# Exploring a nanobody's interface with a DUF4143 protein

The target is a DUF4143 domain-containing protein from Sphingobacterium, possibly a single domain of it.

Target sequence: MPSWASPYFYRTAAGAKVDLVIDAGNDKRIAIEIKRSMTPTLSKGFMNGCDDIQATHRFFVYPGYERFRLSKDVEAIPLKVMLKELSLILGI

Starting nanobody, numbered sequentially along the chain: QVQLQESGGGLVQPGGSLRLSCAASGDVSSILIMGWYRQSPGKQRELVATILIIGVTLHVYSVKGRFTISRENAKNAWYLQMNSLKPEDTGVYYCHAISEDLDESWGQGTQVTVSS

In silico complex, binder last:
């Protein structure tokens, strides 16, 4: 992993929540939420968390097989596929 | 099915060190996220550290700089090196795995006690 990348989780008392945040530098901040539901739906907590950290890449990881857009800025994505995307973004 | 077994817990004085090990068996090729959680009496189980199969690690703020998660690529095992231990680190430590279909697997737990 590049030495400048900084993973963390993000949580506020107001209910914003992102399971994994990776600050990759160069204006790239990756927000990841993991849900075990086959029908992923956007939560206010995830959307607020993504806005708070100014996430540029927003992934909703779920147990299905297809990747698709939940919204303009958020993709639903299988775990294995998300890891491949993350490797590409980080250059690893 | 994935089975996880922890080892390396024990009693240690403040400032001491322990190394926890997790050995995975069964359908280990499906494991993509590995981690460690801990639970103090009367509290909820909490994340301590996570490592993704691609090498990305995360440590919670309270252990950053003191604990290090690591993985051996060929052995289906991951570790938690715990340095500068504090009484607040006392608890049962569980190894944890998430498979590609998001199934979770847990070990039985190993006790870590930090006390004079």
């Amino acid at each position: 992993m590049p030495s400048w990348a900084s993973p963390y989780f993000y949580r506020t008392a107001a209910g914003a929540k992102v399971d994994l945040v990776i600050d990759a530098g160069n204006d790239k901040r990756i927000a990841i939420e993991i849900k075990r539901s086959m029908t992923p739906t956007l939560s206010k907590g995830f959307m607020n968390g993504c806005d708070d950290i100014q996430a540029t890449h927003r992934f909703f990881v779920y147990p299905g097989y297809e990747r698709f857009r939940l919204s303009k800025d958020v993709e639903a994505i299988p775990l294995k596929v998300m890891l491949k995307e993350l490797s590409l973004i980080l250059g690893i | 099915q994935v089975q996880l077994q922890e080892s390396g817990g024990g009693l240690v004085q403040p400032g001491g060190s322990l190394r926890l090990s997790c050995a995975a068996s069964g359908d280990v090729s499906s494991i993509l996220i590995m981690g460690w959680y801990r639970q103090s009496p009367g509290k909820q189980r909490e994340l301590v550290a996570t490592i993704l199969i691609i090498g990305v690690t995360l440590h919670v703020y309270s252990v950053k700089g003191r604990f290090t998660i690591s993985r051996e690529n060929a052995k289906n095992a991951w570790y938690l090196q715990m340095n500068s231990l504090k009484p607040e680190d006392t608890g049962v430590y569980y190894c944890h795995a998430i498979s590609e279909d998001l199934d979770e697997s847990w070990g039985q737990g190993t006790q870590v006690t930090v006390s004079s």

Every structure and binding effect described here is a computational prediction, not a measurement.

## 1. T57->P/L58->T/L102->V

Problem: In the binder's CDR2, T57 grazes target P7 and L58 rests against Y8 and L20. In CDR3, L102 nestles among target I34, R36, V61, Y62, P63 and L79. What does T57->P/L58->T/L102->V do?

Solution: Predicted binding is essentially unchanged, so the starting design remains the parent sequence. The binder repositions, leaving P57 without a lasting contact, T58 skimming target P7, and V102 against Y62 and P63.

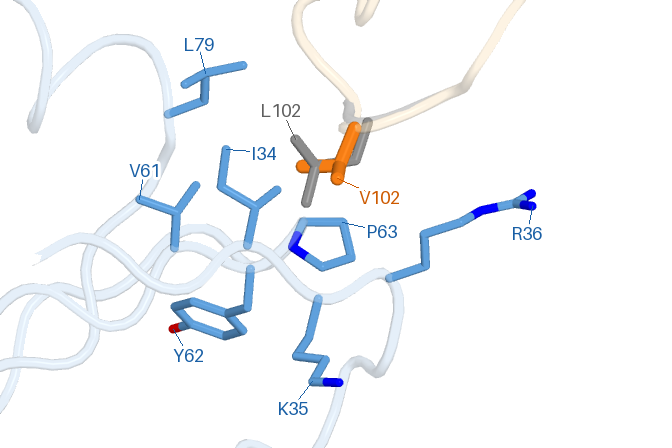
L102->V, with the old side chain in gray, the new one in orange, and target residues including I34, Y62 and P63 in blue. These views use one predicted model apiece and draw its polar contacts as dashes; the description keeps to bonds found in a majority of the models.

## 2. L58->I/S99->G/L102->F

Problem: Binder L58 lies against target Y8 and L20, S99 brushes L79, and L102 occupies the site around Y62. How does L58->I/S99->G/L102->F compare?

Solution: The mutant ranks worse and is dropped. I58 meets target F9 and L20, G99 still brushes L79, and F102 keeps the leucine's neighbors except R36. Phenylalanine's bulk or glycine's flexibility may be costly, but the contacts offer no clear explanation.

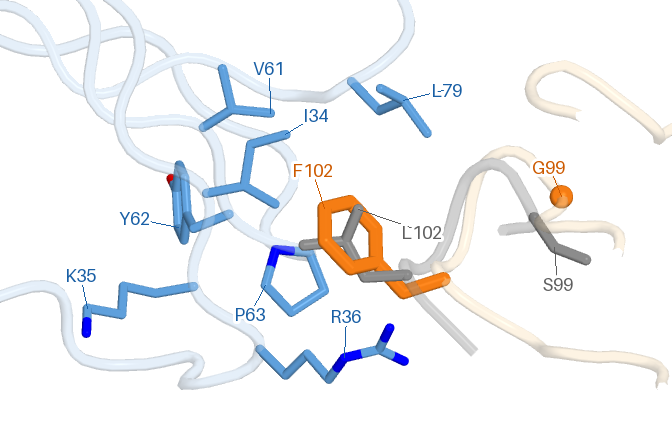
L102->F and S99->G near target I34, Y62, P63 and L79.

## 3. I54->V/V56->I/E100->Y

Problem: Binder I54 sits against target L83, L86 and I92, V56 touches P7, and E100 forms a salt bridge with K80. What follows from I54->V/V56->I/E100->Y?

Solution: Predicted binding is sharply reduced, and the parent sequence stays. No reliable placement emerges for the mutant. Valine offers less hydrophobic surface at 54 and tyrosine cannot form the salt bridge, so either could contribute.

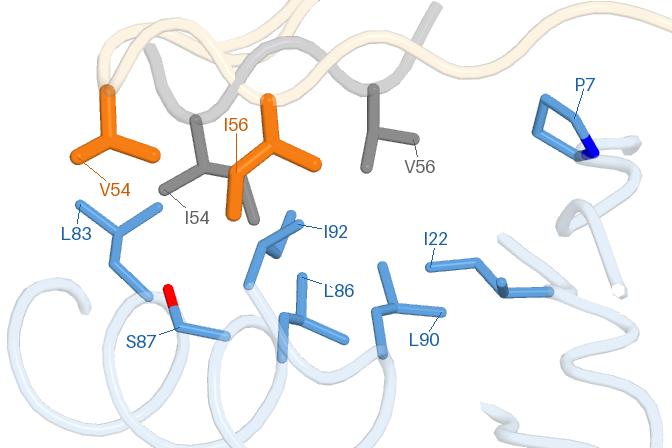
V56->I and I54->V beside target P7, L83, L86 and I92.

## 4. L32->N/T57->F/L58->N

Problem: Binder L32, in CDR1, leans on the target helix at L79, K80 and L83. T57 grazes P7, and L58 meets Y8 and L20. Does L32->N/T57->F/L58->N help or hurt?

Solution: It is expected to hurt and is not kept. F57 reaches target M1, while N58 contacts P7, Y8, F9 and L20 and hydrogen bonds to the Y8 backbone. N32 loses K80 and puts a polar amide against target leucines, which may outweigh those gains.

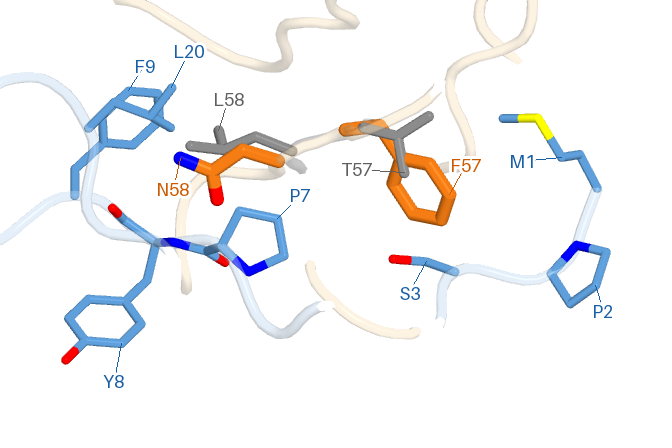
L58->N and T57->F with target M1, P7, Y8, F9 and L20.

## 5. I33->F/I54->V/L102->I

Problem: Binder I33 contacts target L79, I54 covers L83, L86 and I92, and L102 sits by Y62 and P63. All stay hydrophobic in I33->F/I54->V/L102->I. How does it fare?

Solution: It is far inferior by the score and is discarded. Its binding geometry is uncertain. Shape seems to matter as well as hydrophobicity, and I54->V recurs from mutant 3, though neither mutant isolates it.

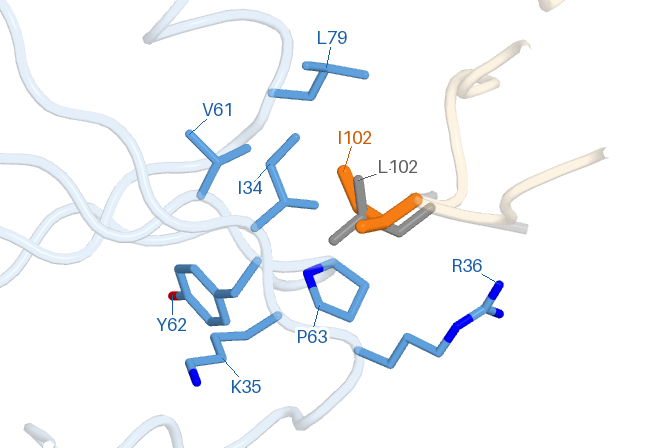
L102->I among target I34, R36, Y62 and P63.

## 6. L32->I/I54->S/E104->D

Problem: Binder L32 and I54 both touch target L83, while E104 forms a salt bridge with R36. What is the effect of L32->I/I54->S/E104->D?

Solution: The predicted effect is strongly negative, so the parent sequence stands. The complex cannot be modelled with confidence. Serine is a poor chemical match for the hydrophobic patch at 54, and the shorter aspartate might struggle to reach target R36.

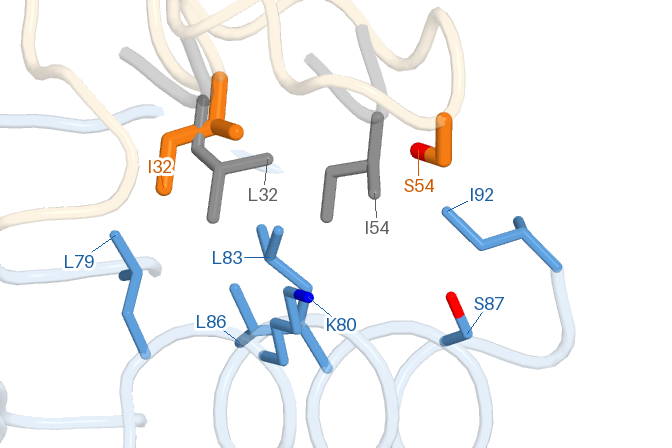
I54->S and L32->I near target L79, L83, L86 and I92.

## 7. L102->R

Problem: Binder L102 is surrounded by target I34, R36, V61, Y62, P63 and L79. What happens with L102->R alone?

Solution: The mutant ranks far worse and is set aside. It has no dependable docked structure, but this time the replacement is isolated. A long, positive side chain probably suits neither the largely hydrophobic site nor the nearby charge of target R36.

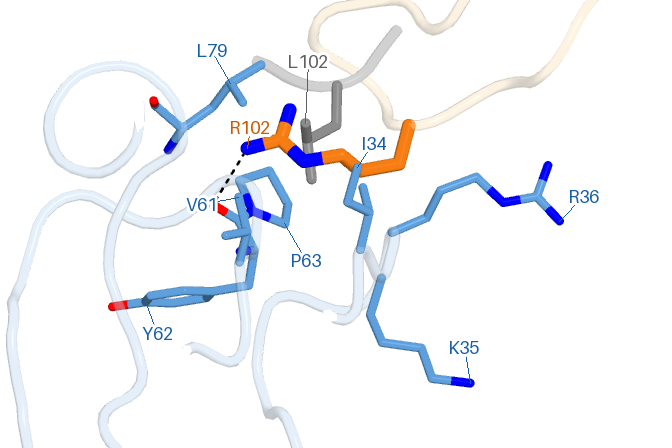
L102->R with target I34, R36, V61, Y62 and P63.

## 8. I53->W/V56->Y/D101->Y

Problem: Binder I53 lightly touches target L83, V56 rests on P7, and D101 skims P63. What do the aromatics of I53->W/V56->Y/D101->Y bring?

Solution: Predicted binding is greatly reduced, and none is retained. The mutant's position on the target is unresolved. The large rings may crowd the interface, though no single one can be blamed.

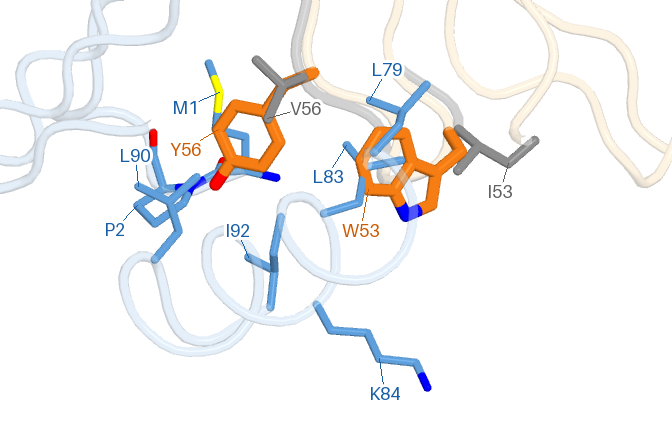
V56->Y and I53->W laid onto the parent's pose, near target M1, L83 and I92.

## 9. L58->A

Problem: Binder L58 contacts Y8 and L20 on the target's strands. What does trimming it with L58->A do?

Solution: Predicted binding is improved, and this becomes the parent sequence. A58 lies against target P7 and F9, and binder T50 and framework residue L47 also gain contact with F9. The smaller side chain probably lets this face of the nanobody settle around the aromatic ring.

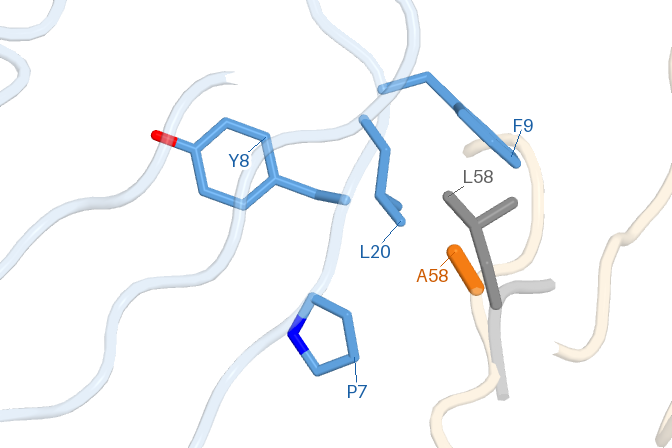
L58->A beside target P7, Y8, F9 and L20.

## 10. L102->Y

Problem: In the new parent sequence, binder L102 keeps its neighbors, and its backbone hydrogen bonds to target R36. How does L102->Y rank?

Solution: It ranks far worse, so leucine stays. Y102 keeps that bond, adds others to the backbones of target Y62 and L79, and lies against Y62, P63 and L79. The extra bonds apparently do not compensate for a poor fit. Together with phenylalanine and arginine, this suggests the site disfavors large side chains.

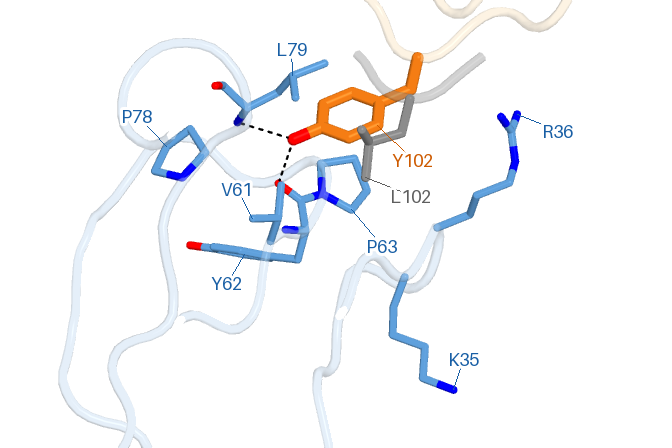
L102->Y near target R36, Y62, P63 and L79.

## 11. T57->I/D101->R/L102->V

Problem: Binder T57 grazes target M1 and P7, D101 has only a faint contact with P63, and L102 sits between I34 and L79. What comes of T57->I/D101->R/L102->V?

Solution: The predicted effect is positive, and all three replacements enter the parent sequence. R101 lies against target Y65 and hydrogen bonds to it, V102 contacts R36, Y62 and P63, and I57 just brushes P7. Arginine's reach to Y65 is a plausible source of the gain, although it is not tested alone.

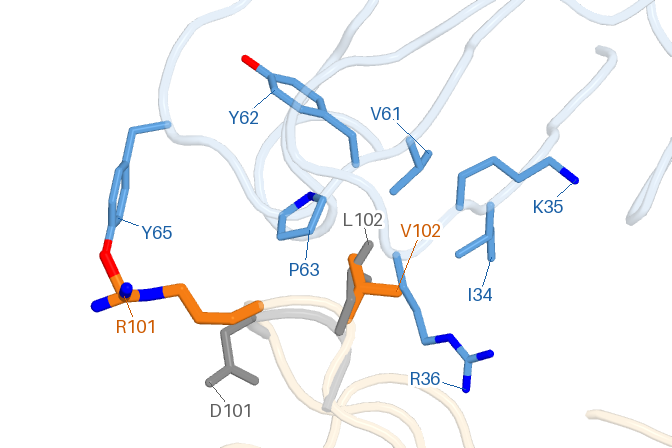
L102->V and D101->R with target R36, Y62, P63 and Y65.

## 12. I53->P/V56->P/R101->Y

Problem: Binder I53 skims target L83, V56 now contacts M1, P7 and I22, and R101 bonds to Y65. Where does I53->P/V56->P/R101->Y lead?

Solution: It is expected to hurt badly and is not carried forward. The binder moves, and although P53 meets target L83, P56 only grazes I92 and Y101 only grazes P63. The Y65 bond disappears, as does the hold of binder L47 and T50 on F9. The prolines may distort CDR2.

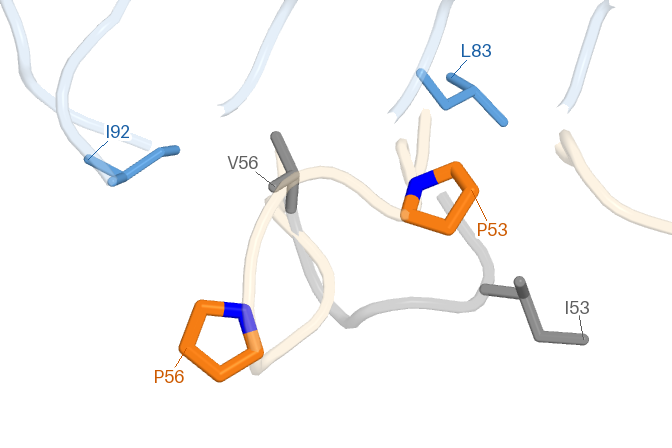
V56->P and I53->P near target L83 and I92, with the parent laid onto the mutant's pose.

## 13. I57->P/A58->T/S99->A

Problem: Binder I57 brushes target P7, A58 rests against P7 and F9, and S99 skims L79. How does I57->P/A58->T/S99->A compare?

Solution: The mutant is superior by the score and becomes the parent sequence. P57 meets target M1, T58 spans P7, Y8, F9 and L20, and A99 still skims L79. Binder L52 gains target M82 but loses L20, and V56 loses I22.

Threonine may be small enough to fit while covering more surface than alanine. P57 and T58 also appear in mutant 1 with little net effect, so their value may depend on residues such as binder R101 or A99.

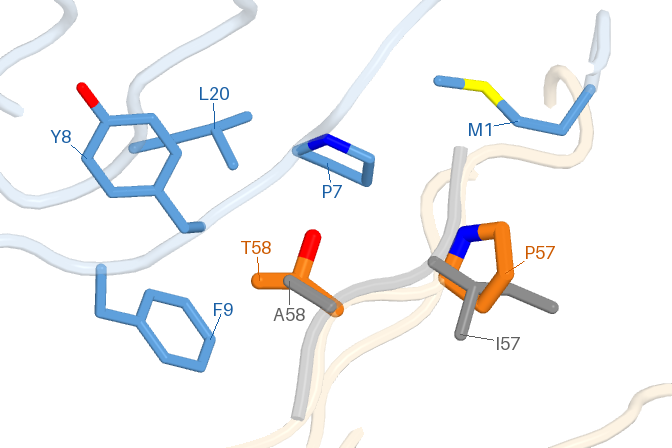
A58->T and I57->P with target M1, P7, Y8, F9 and L20.

## 14. I33->V/I53->V/E104->K

Problem: Binder I33 contacts target L79, I53 now rests on L83, and E104 pairs with R36. What does I33->V/I53->V/E104->K change?

Solution: Predicted binding is much reduced, leaving the parent sequence in place. V33 keeps target L79, but V53 hardly reaches L83, and binder I54 loses I92. K104 still touches target R36 without the salt bridge. Like charges side by side are a likely cost, perhaps compounded by looser packing.

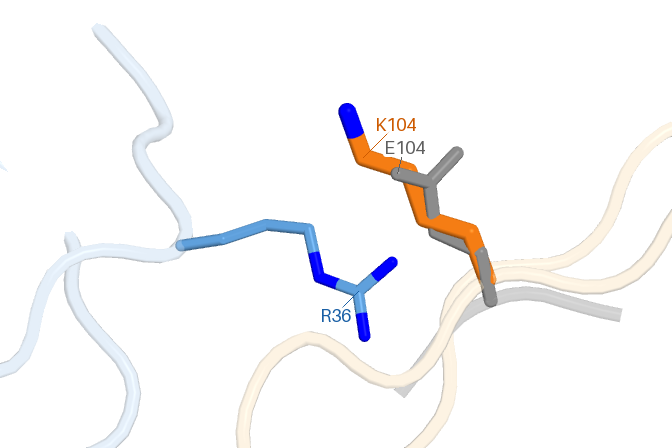
E104->K next to target R36.

## 15. I54->Y

Problem: Binder I54 fits against target L83, L86 and I92. What does the single replacement I54->Y do?

Solution: The mutant is far inferior by the score, and isoleucine remains. No trustworthy arrangement of the complex emerges. A broad ring with a polar tip probably fits this aliphatic patch poorly. Since the mutants carrying valine or serine here also rank far worse, the site may need isoleucine's particular size and shape.

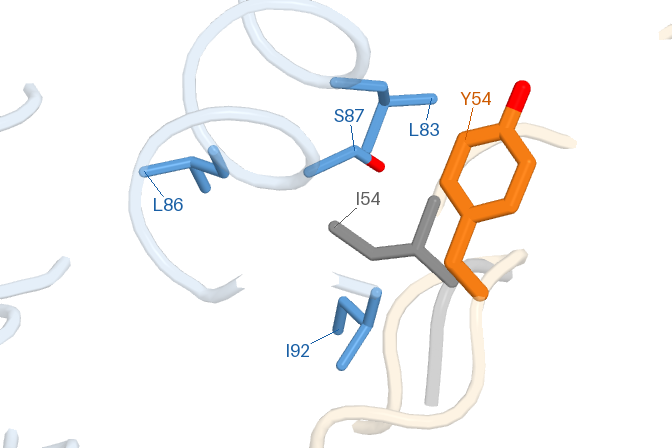
I54->Y laid onto the parent's pose, beside target L83, L86, S87 and I92.

## 16. V56->T/T58->L/R101->D

Problem: Binder V56 touches target M1 and P7, T58 covers P7 through F9 plus L20, and R101 engages P63 and Y65. V56->T/T58->L/R101->D restores two starting residues. With what result?

Solution: The predicted effect is strongly negative, and the mutant is dropped. The binder sits differently, with T56 making no steady contact, L58 grazing target M1, and D101 grazing P63. Losing Y65 and the contacts with F9 is consistent with the earlier gains relying on those sites.

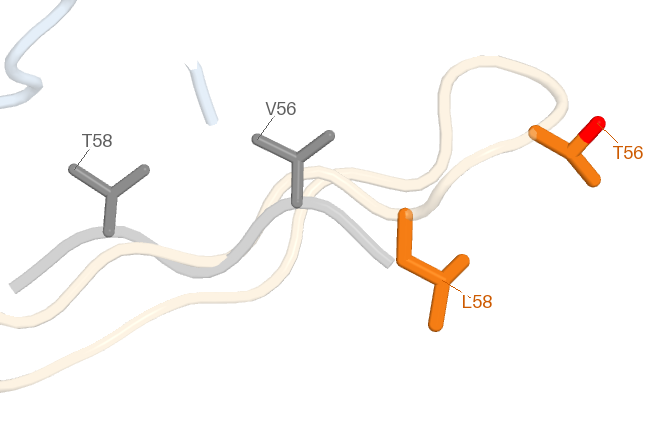
T58->L and V56->T, with the parent laid onto the mutant's pose and no target residue close enough to draw.

## 17. T50->L/V56->A/E100->L

Problem: Binder T50 contacts target F9, V56 meets M1 and P7, and E100 forms a salt bridge with K80. How does T50->L/V56->A/E100->L fare?

Solution: It ranks far worse, so the parent sequence is retained. Its placement is too uncertain to assign contacts. Crowding at target F9, reduced packing at binder position 56 and removal of the salt bridge are all possible causes.

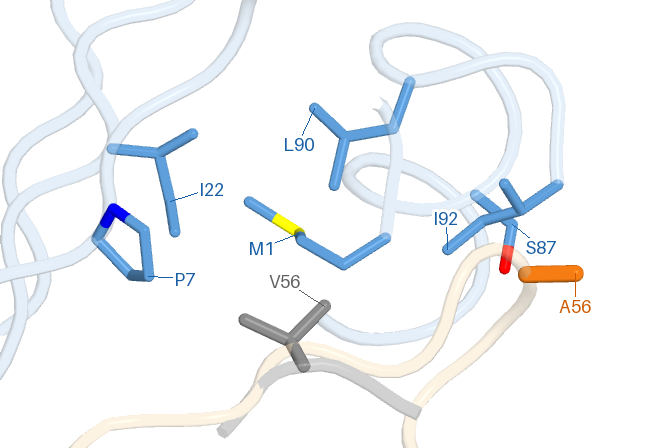
V56->A laid onto the parent's pose, near target M1, P7 and I22.

## What this target wants

The best design is mutant 13, which differs from the start by T57->P/L58->T/S99->A/D101->R/L102->V. Its predicted binding is greatly improved over the starting design's, and its interface is modelled with confidence.

Final sequence: QVQLQESGGGLVQPGGSLRLSCAASGDVSSILIMGWYRQSPGKQRELVATILIIGVPTHVYSVKGRFTISRENAKNAWYLQMNSLKPEDTGVYYCHAIAERVDESWGQGTQVTVSS

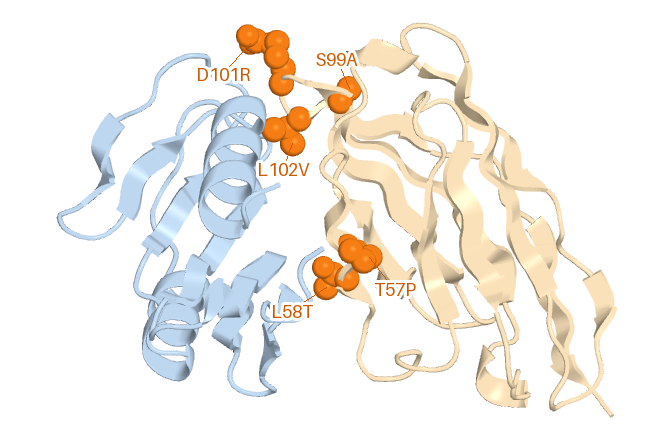
The final complex, with the target in pale blue, the binder in pale orange, and side chains that differ from the start as orange spheres.

The predictions favor aliphatic side chains along the target's helical patch. Binder L32, I33, L52, I53 and I54 together cover target L79, M82, L83, L86 and the nearby I92, with isoleucine the preferred choice at 54.

Near target P7 through F9, they favor a small residue at binder position 58, alanine or, in the final context, threonine. Binder L47, T50 and V60 gather around F9, while V56 and P57 meet M1. Every mutant replacing V56 ranks far worse, though each has other replacements too.

In CDR3, they favor valine or leucine at 102 against target Y62 and P63, and arginine at 101 reaching Y65. Binder E100 and E104 supply negative partners for target K80 and R36, although neither is tested alone.

The clearest things to avoid, by these predictions, are tyrosine at 54, arginine or tyrosine at 102, and a return to leucine at 58. Mutants that remove either salt bridge or put prolines at 53 and 56 are also disfavored, and extra hydrogen bonds alone are no sign of better predicted binding.